Interviewer: The target is a UspA domain-containing protein from Archaea: MQTFVLATNSETVSQTLCSYLEGVLDPEDSVYAVNSQPGGDRTPPDAVADGKAALEVVSDRLGDQVSVETYQIIRGNSPAEDIFDIAEEVDADELVIGVRKRSQTDRLIFGSVAQDIMRQSDYPMRVVPRD

The starting antibody Fv, numbered sequentially along each chain, is: VH: DVQLQESGPSLVKPSQTLSLTCSVTGDSVSSGSWSWIRKFPGNRLEYMGYVSYDGGASYNPSLKSRISITRDTSKNQYYLDLNSVTTEDTATYYCANFDFDYWGQGTLVTVSA VL: DIVLTQSPATLSVTPGNSVSLSCRASQSVFKLLHWYQQKSHESPRLLIKYASELESGIPSRFRGRGRGTRFRLSINSVETEDFGMYFCQQGANYPPTFGGGTKLEIK

Designer: All structures and binding outcomes here are computed, not measured.

Interviewer: Is binding better after heavy-chain F98D, or not?

Designer: It's predicted to be far worse. In the parent, this CDR-H3 ring rests against target G40, D41 and I74. The mutant has no reliable pose, but aspartate plausibly gives up that packing and brings a like charge near D41.

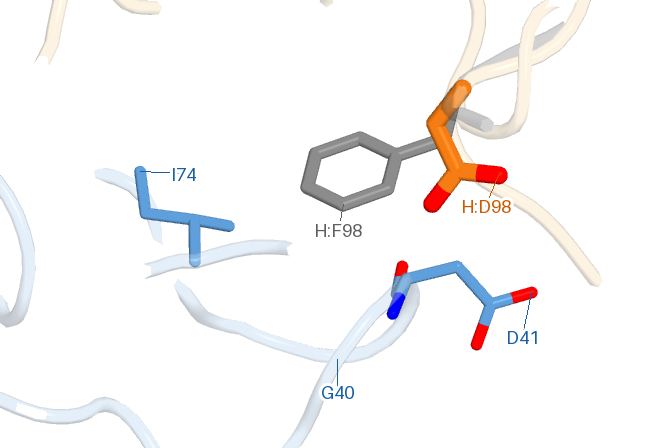
Heavy-chain F98D is laid onto the parent's pose near target G40, D41 and I74, with the old side chain gray, the new orange and the target blue. Dashes in these pictures mark polar contacts in a single prediction; the discussion ignores those that don't recur across predictions.

Interviewer: Does light-chain Y94F improve complementarity with the target?

Designer: No, predicted binding worsens. This CDR-L3 tyrosine lies against target V48, Q72 and I74, and its backbone hydrogen-bonds to that of Q72. Phenylalanine lacks only the hydroxyl and could in principle do all this, so the contacts don't explain the loss.

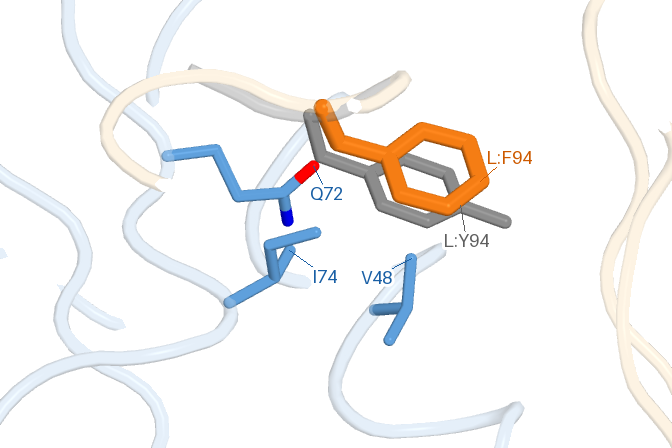
Light-chain Y94F is shown with target V48, Q72 and I74.

Interviewer: Would heavy-chain S58M with light-chain Y50G tighten or loosen the grip?

Designer: Loosen it, by prediction. The serine sits against target P45 and the tyrosine against target G76. Methionine might crowd the proline, or glycine might leave a gap, but the mutant's placement is uncertain and the effects can't be separated.

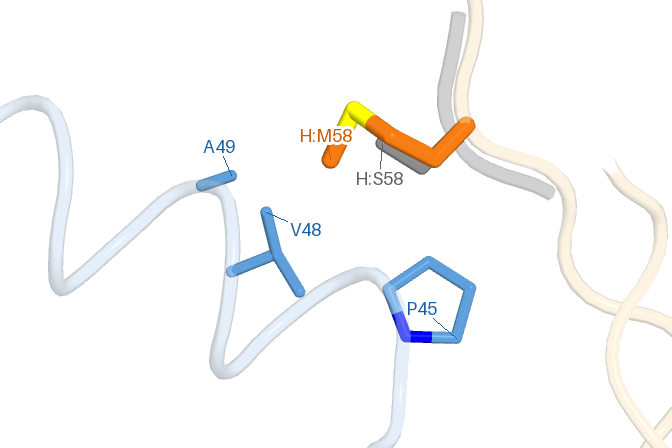
Heavy-chain S58M is shown with target P45, V48 and A49.

Interviewer: Is heavy-chain S33H good or bad news for binding?

Designer: Bad news, as modelled. This CDR-H1 serine hydrogen-bonds to the backbone of target D41. Where histidine would settle is unclear, but its ring may be too bulky so close to the target's loop.

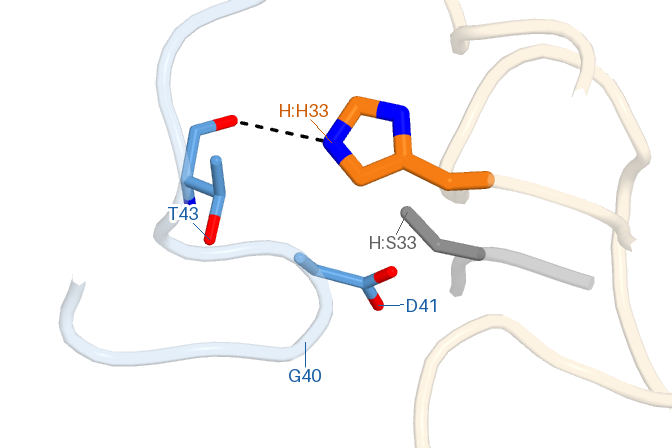
Heavy-chain S33H is shown with target G40, D41 and T43.

Interviewer: Is binding better after heavy-chain D99Q with light-chain N93S?

Designer: Not better; it's predicted to be about unchanged, so the parent stays. Glutamine trades the salt bridge to target R75 for a hydrogen bond, keeping the packing and backbone bond there. Serine loses the asparagine's hydrogen bond to the target Q72 backbone and only grazes that strand. Neither lost interaction seems essential here.

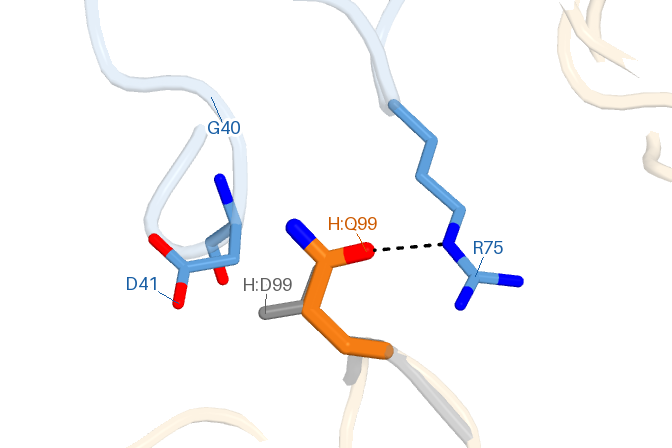
Heavy-chain D99Q is shown with target G40, D41 and R75.

Interviewer: Does light-chain L32S improve the fit?

Designer: No, computed binding worsens greatly. This CDR-L1 leucine meets target I73, one hydrophobic side chain against another. No dependable pose emerges with serine, which is probably too small and polar to cover the isoleucine.

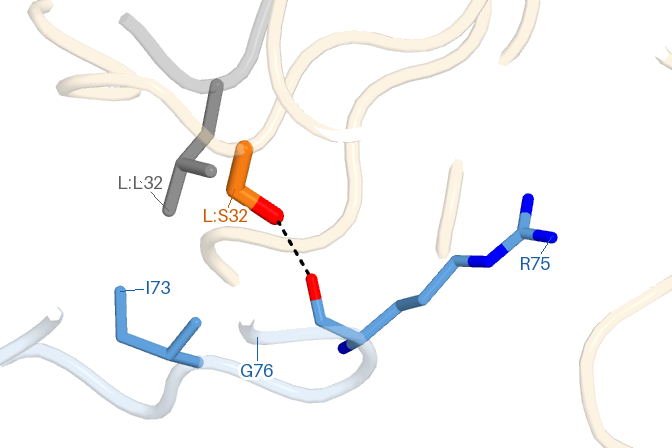
Light-chain L32S is shown with target I73, R75 and G76.

Interviewer: Would light-chain A92S tighten or loosen the hold?

Designer: It's expected to loosen it. The alanine only brushes target Y71, Q72 and I73, and the mutant can't be placed reliably, so contacts explain little. Perhaps the added hydroxyl finds no partner to make up for shedding water.

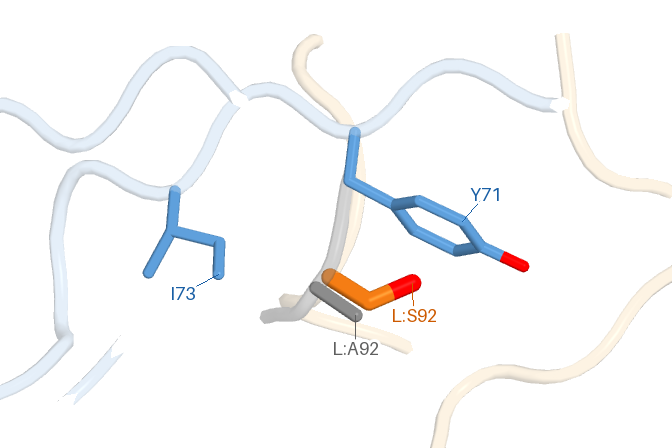
Light-chain A92S is shown with target Y71 and I73.

Interviewer: What news does heavy-chain Y50D with heavy-chain A57W bring?

Designer: Very bad news for predicted binding. The CDR-H2 tyrosine hydrogen-bonds to the target T43 backbone and leans on P45, which the alanine just skims. Aromatic rings suit proline, so losing this one could be costly, though tryptophan's bulk may also interfere. The new geometry is unresolved.

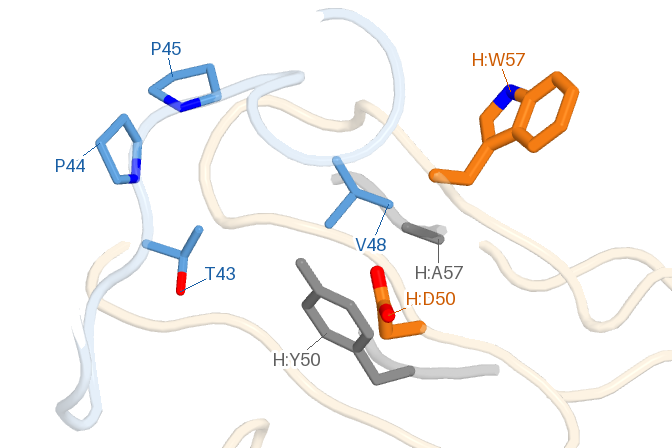
Heavy-chain Y50D and A57W are shown with target T43, P44, P45 and V48.

Interviewer: Is binding better after heavy-chain S31T and Y53G together, or not?

Designer: It's far worse in the prediction, with no trustworthy pose. The tyrosine lies along target R42, which the serine hardly reaches. Glycine removes that ring and makes the loop more flexible, a likely cost, but threonine could contribute too.

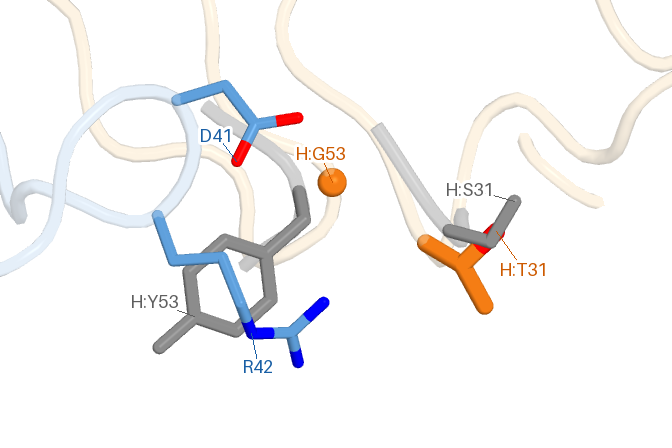
Heavy-chain S31T and Y53G are laid onto the parent's pose near target D41 and R42.

Interviewer: Does light-chain Y50S improve complementarity?

Designer: No, modelled binding is about the same, and the parent stays. Serine gives up the contact with target G76 and finds no lasting replacement. The ring seems dispensable, so the earlier loss with light-chain Y50G may reflect glycine itself or the accompanying heavy-chain S58M.

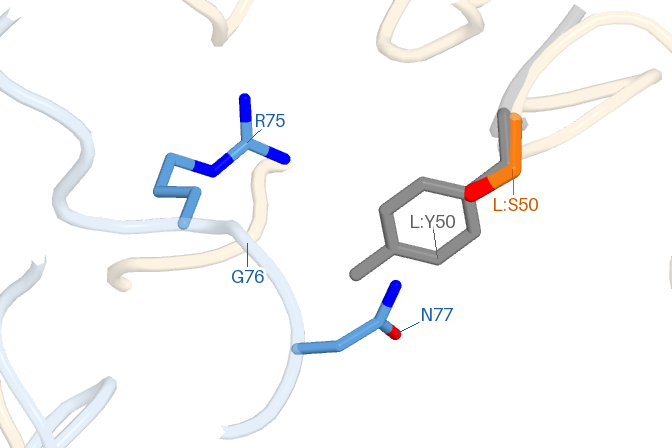
Light-chain Y50S is shown with target R75, G76 and N77.

Interviewer: Would heavy-chain Y53F tighten or loosen the grip?

Designer: Tighten it greatly, by prediction, and this mutant becomes the parent. Phenylalanine still lies against target R42. Elsewhere, light-chain Y94 gains a backbone hydrogen bond to target K52, while light-chain H34 loses its packing with target R75. Dropping the hydroxyl may let the interface settle differently, but these contacts don't clearly explain so large a gain.

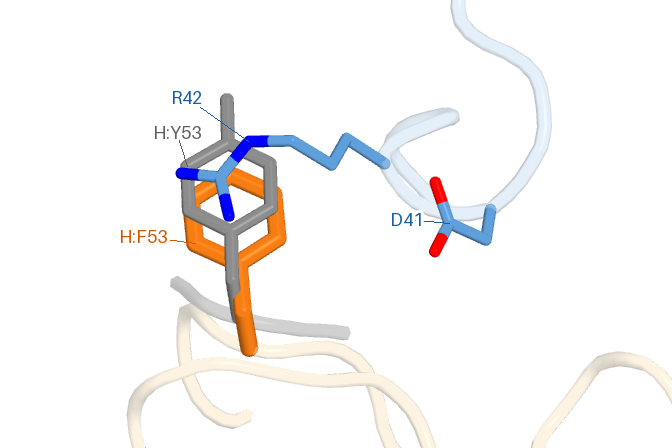
Heavy-chain Y53F is shown with target D41 and R42.

Interviewer: Are light-chain Q27W and N93V together good or bad news?

Designer: Bad news: predicted binding falls far below the new parent's. The glutamine packs against and hydrogen-bonds to target Y71, and the asparagine bonds to the target Q72 backbone. Valine's side chain can't hydrogen-bond and tryptophan may not fit, but with both changed and the pose uncertain, neither takes the blame alone.

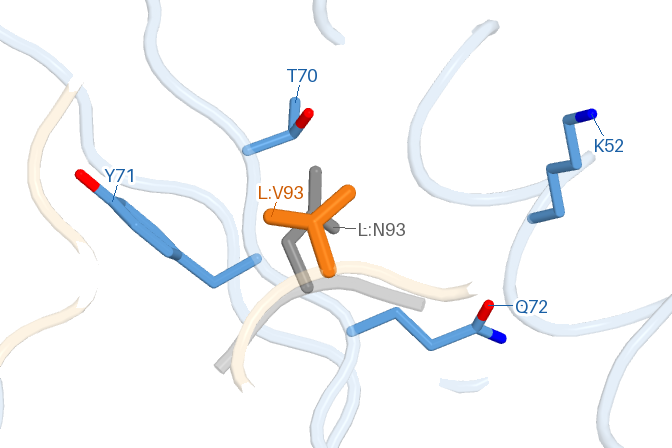
Light-chain N93V is shown with target K52, T70, Y71 and Q72.

Interviewer: Is binding better after heavy-chain D99Y with light-chain G91D?

Designer: Better, yes, as computed, and both carry forward into the parent. Heavy-chain D99 forms a salt bridge with target R75 but sits near the like charge of target D41. Tyrosine instead packs against target G40 and D41 and bonds to the D41 backbone. Light-chain D91, replacing a glycine that makes little contact, now supplies packing and a salt bridge to R75.

Heavy-chain S33 and S52 also gain hydrogen bonds to the target backbone, and heavy-chain F98 reaches R75. Relocating the acid plausibly keeps the attraction while easing the repulsion, though the credit belongs to the pair.

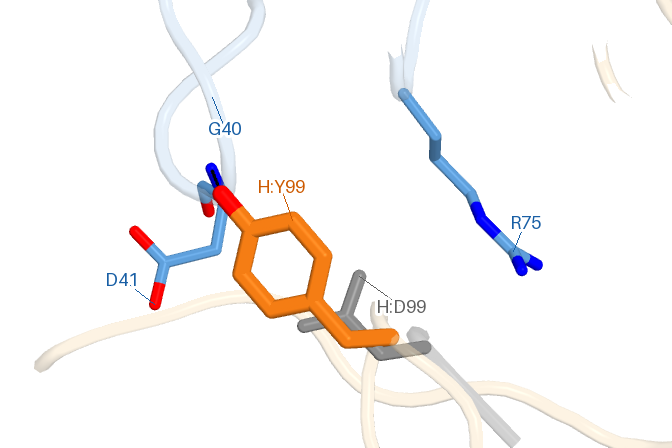
Heavy-chain D99Y is shown with target G40, D41 and R75.

Interviewer: Does heavy-chain D54S with light-chain D91G improve the fit?

Designer: No, predicted binding worsens sharply. Glycine loses the packing and salt bridge with target R75, and serine loses a faint contact with target P44 and P45. Heavy-chain Y99 gains a backbone bond to R75, but heavy-chain S31, S33 and S52 lose hydrogen bonds along target D41 to T43. Losing the salt bridge is the likelier cause, though it isn't isolated.

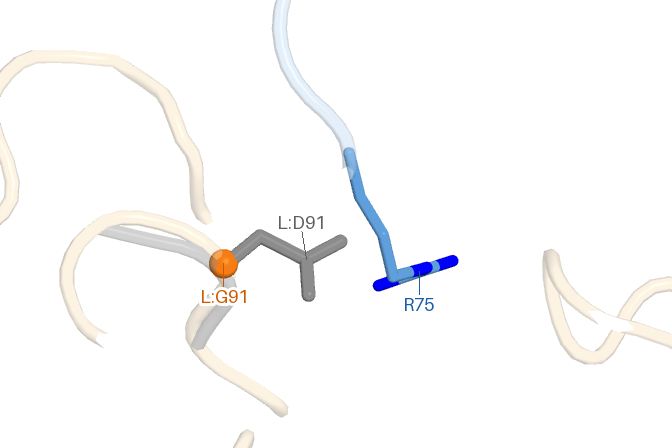
Light-chain D91G is shown with target R75.

Interviewer: Would heavy-chain Y99E with light-chain S28I tighten or loosen the hold?

Designer: Neither, likely: predicted binding is about level, so the parent stays. Glutamate exchanges tyrosine's contacts with target G40 and D41 for a backbone hydrogen bond to target R75. Isoleucine keeps the backbone bond to target Y71 and adds packing against target E89. Both positions may be tolerant, or the effects may cancel.

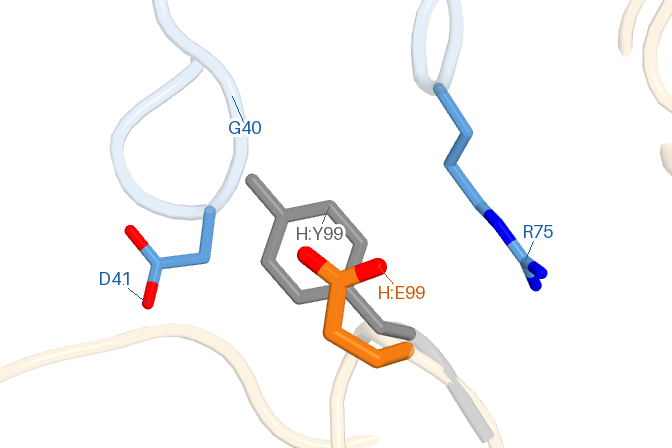
Heavy-chain Y99E is shown with target G40, D41 and R75.

Interviewer: Which design comes out best overall?

Designer: The one carrying heavy-chain Y53F and D99Y with light-chain G91D, predicted to bind far better than the start: VH: DVQLQESGPSLVKPSQTLSLTCSVTGDSVSSGSWSWIRKFPGNRLEYMGYVSFDGGASYNPSLKSRISITRDTSKNQYYLDLNSVTTEDTATYYCANFYFDYWGQGTLVTVSA VL: DIVLTQSPATLSVTPGNSVSLSCRASQSVFKLLHWYQQKSHESPRLLIKYASELESGIPSRFRGRGRGTRFRLSINSVETEDFGMYFCQQDANYPPTFGGGTKLEIK

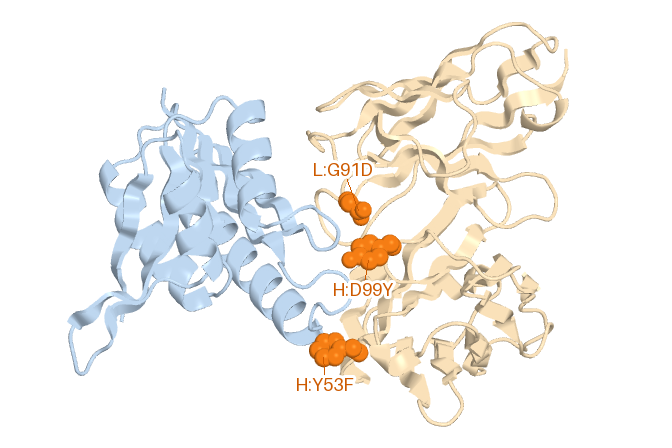
The final complex shows the target in pale blue and the binder in pale orange, with side chains that differ from the start as orange spheres.

Interviewer: So what does this target want from a binder?

Designer: Along the target's G40 to P45 stretch, the predictions favor aromatic rings at heavy-chain 50, 53 and 98, with phenylalanine over tyrosine at 53, and a small hydrogen-bonding serine at heavy-chain 33. Along target Y71 to I74, they favor light-chain L32 for hydrophobic packing, alanine at light-chain 92 and tyrosine at light-chain 94. For target R75, they favor an acid at light-chain 91, at least when aspartate leaves heavy-chain 99.

Heavy-chain 99 and light-chain 50 appear to allow some variety. The predictions argue against replacing the main hydrophobic contacts with small or charged residues, adding bulk at heavy-chain 33, or replacing both amides at light-chain 27 and 93 with hydrophobic side chains.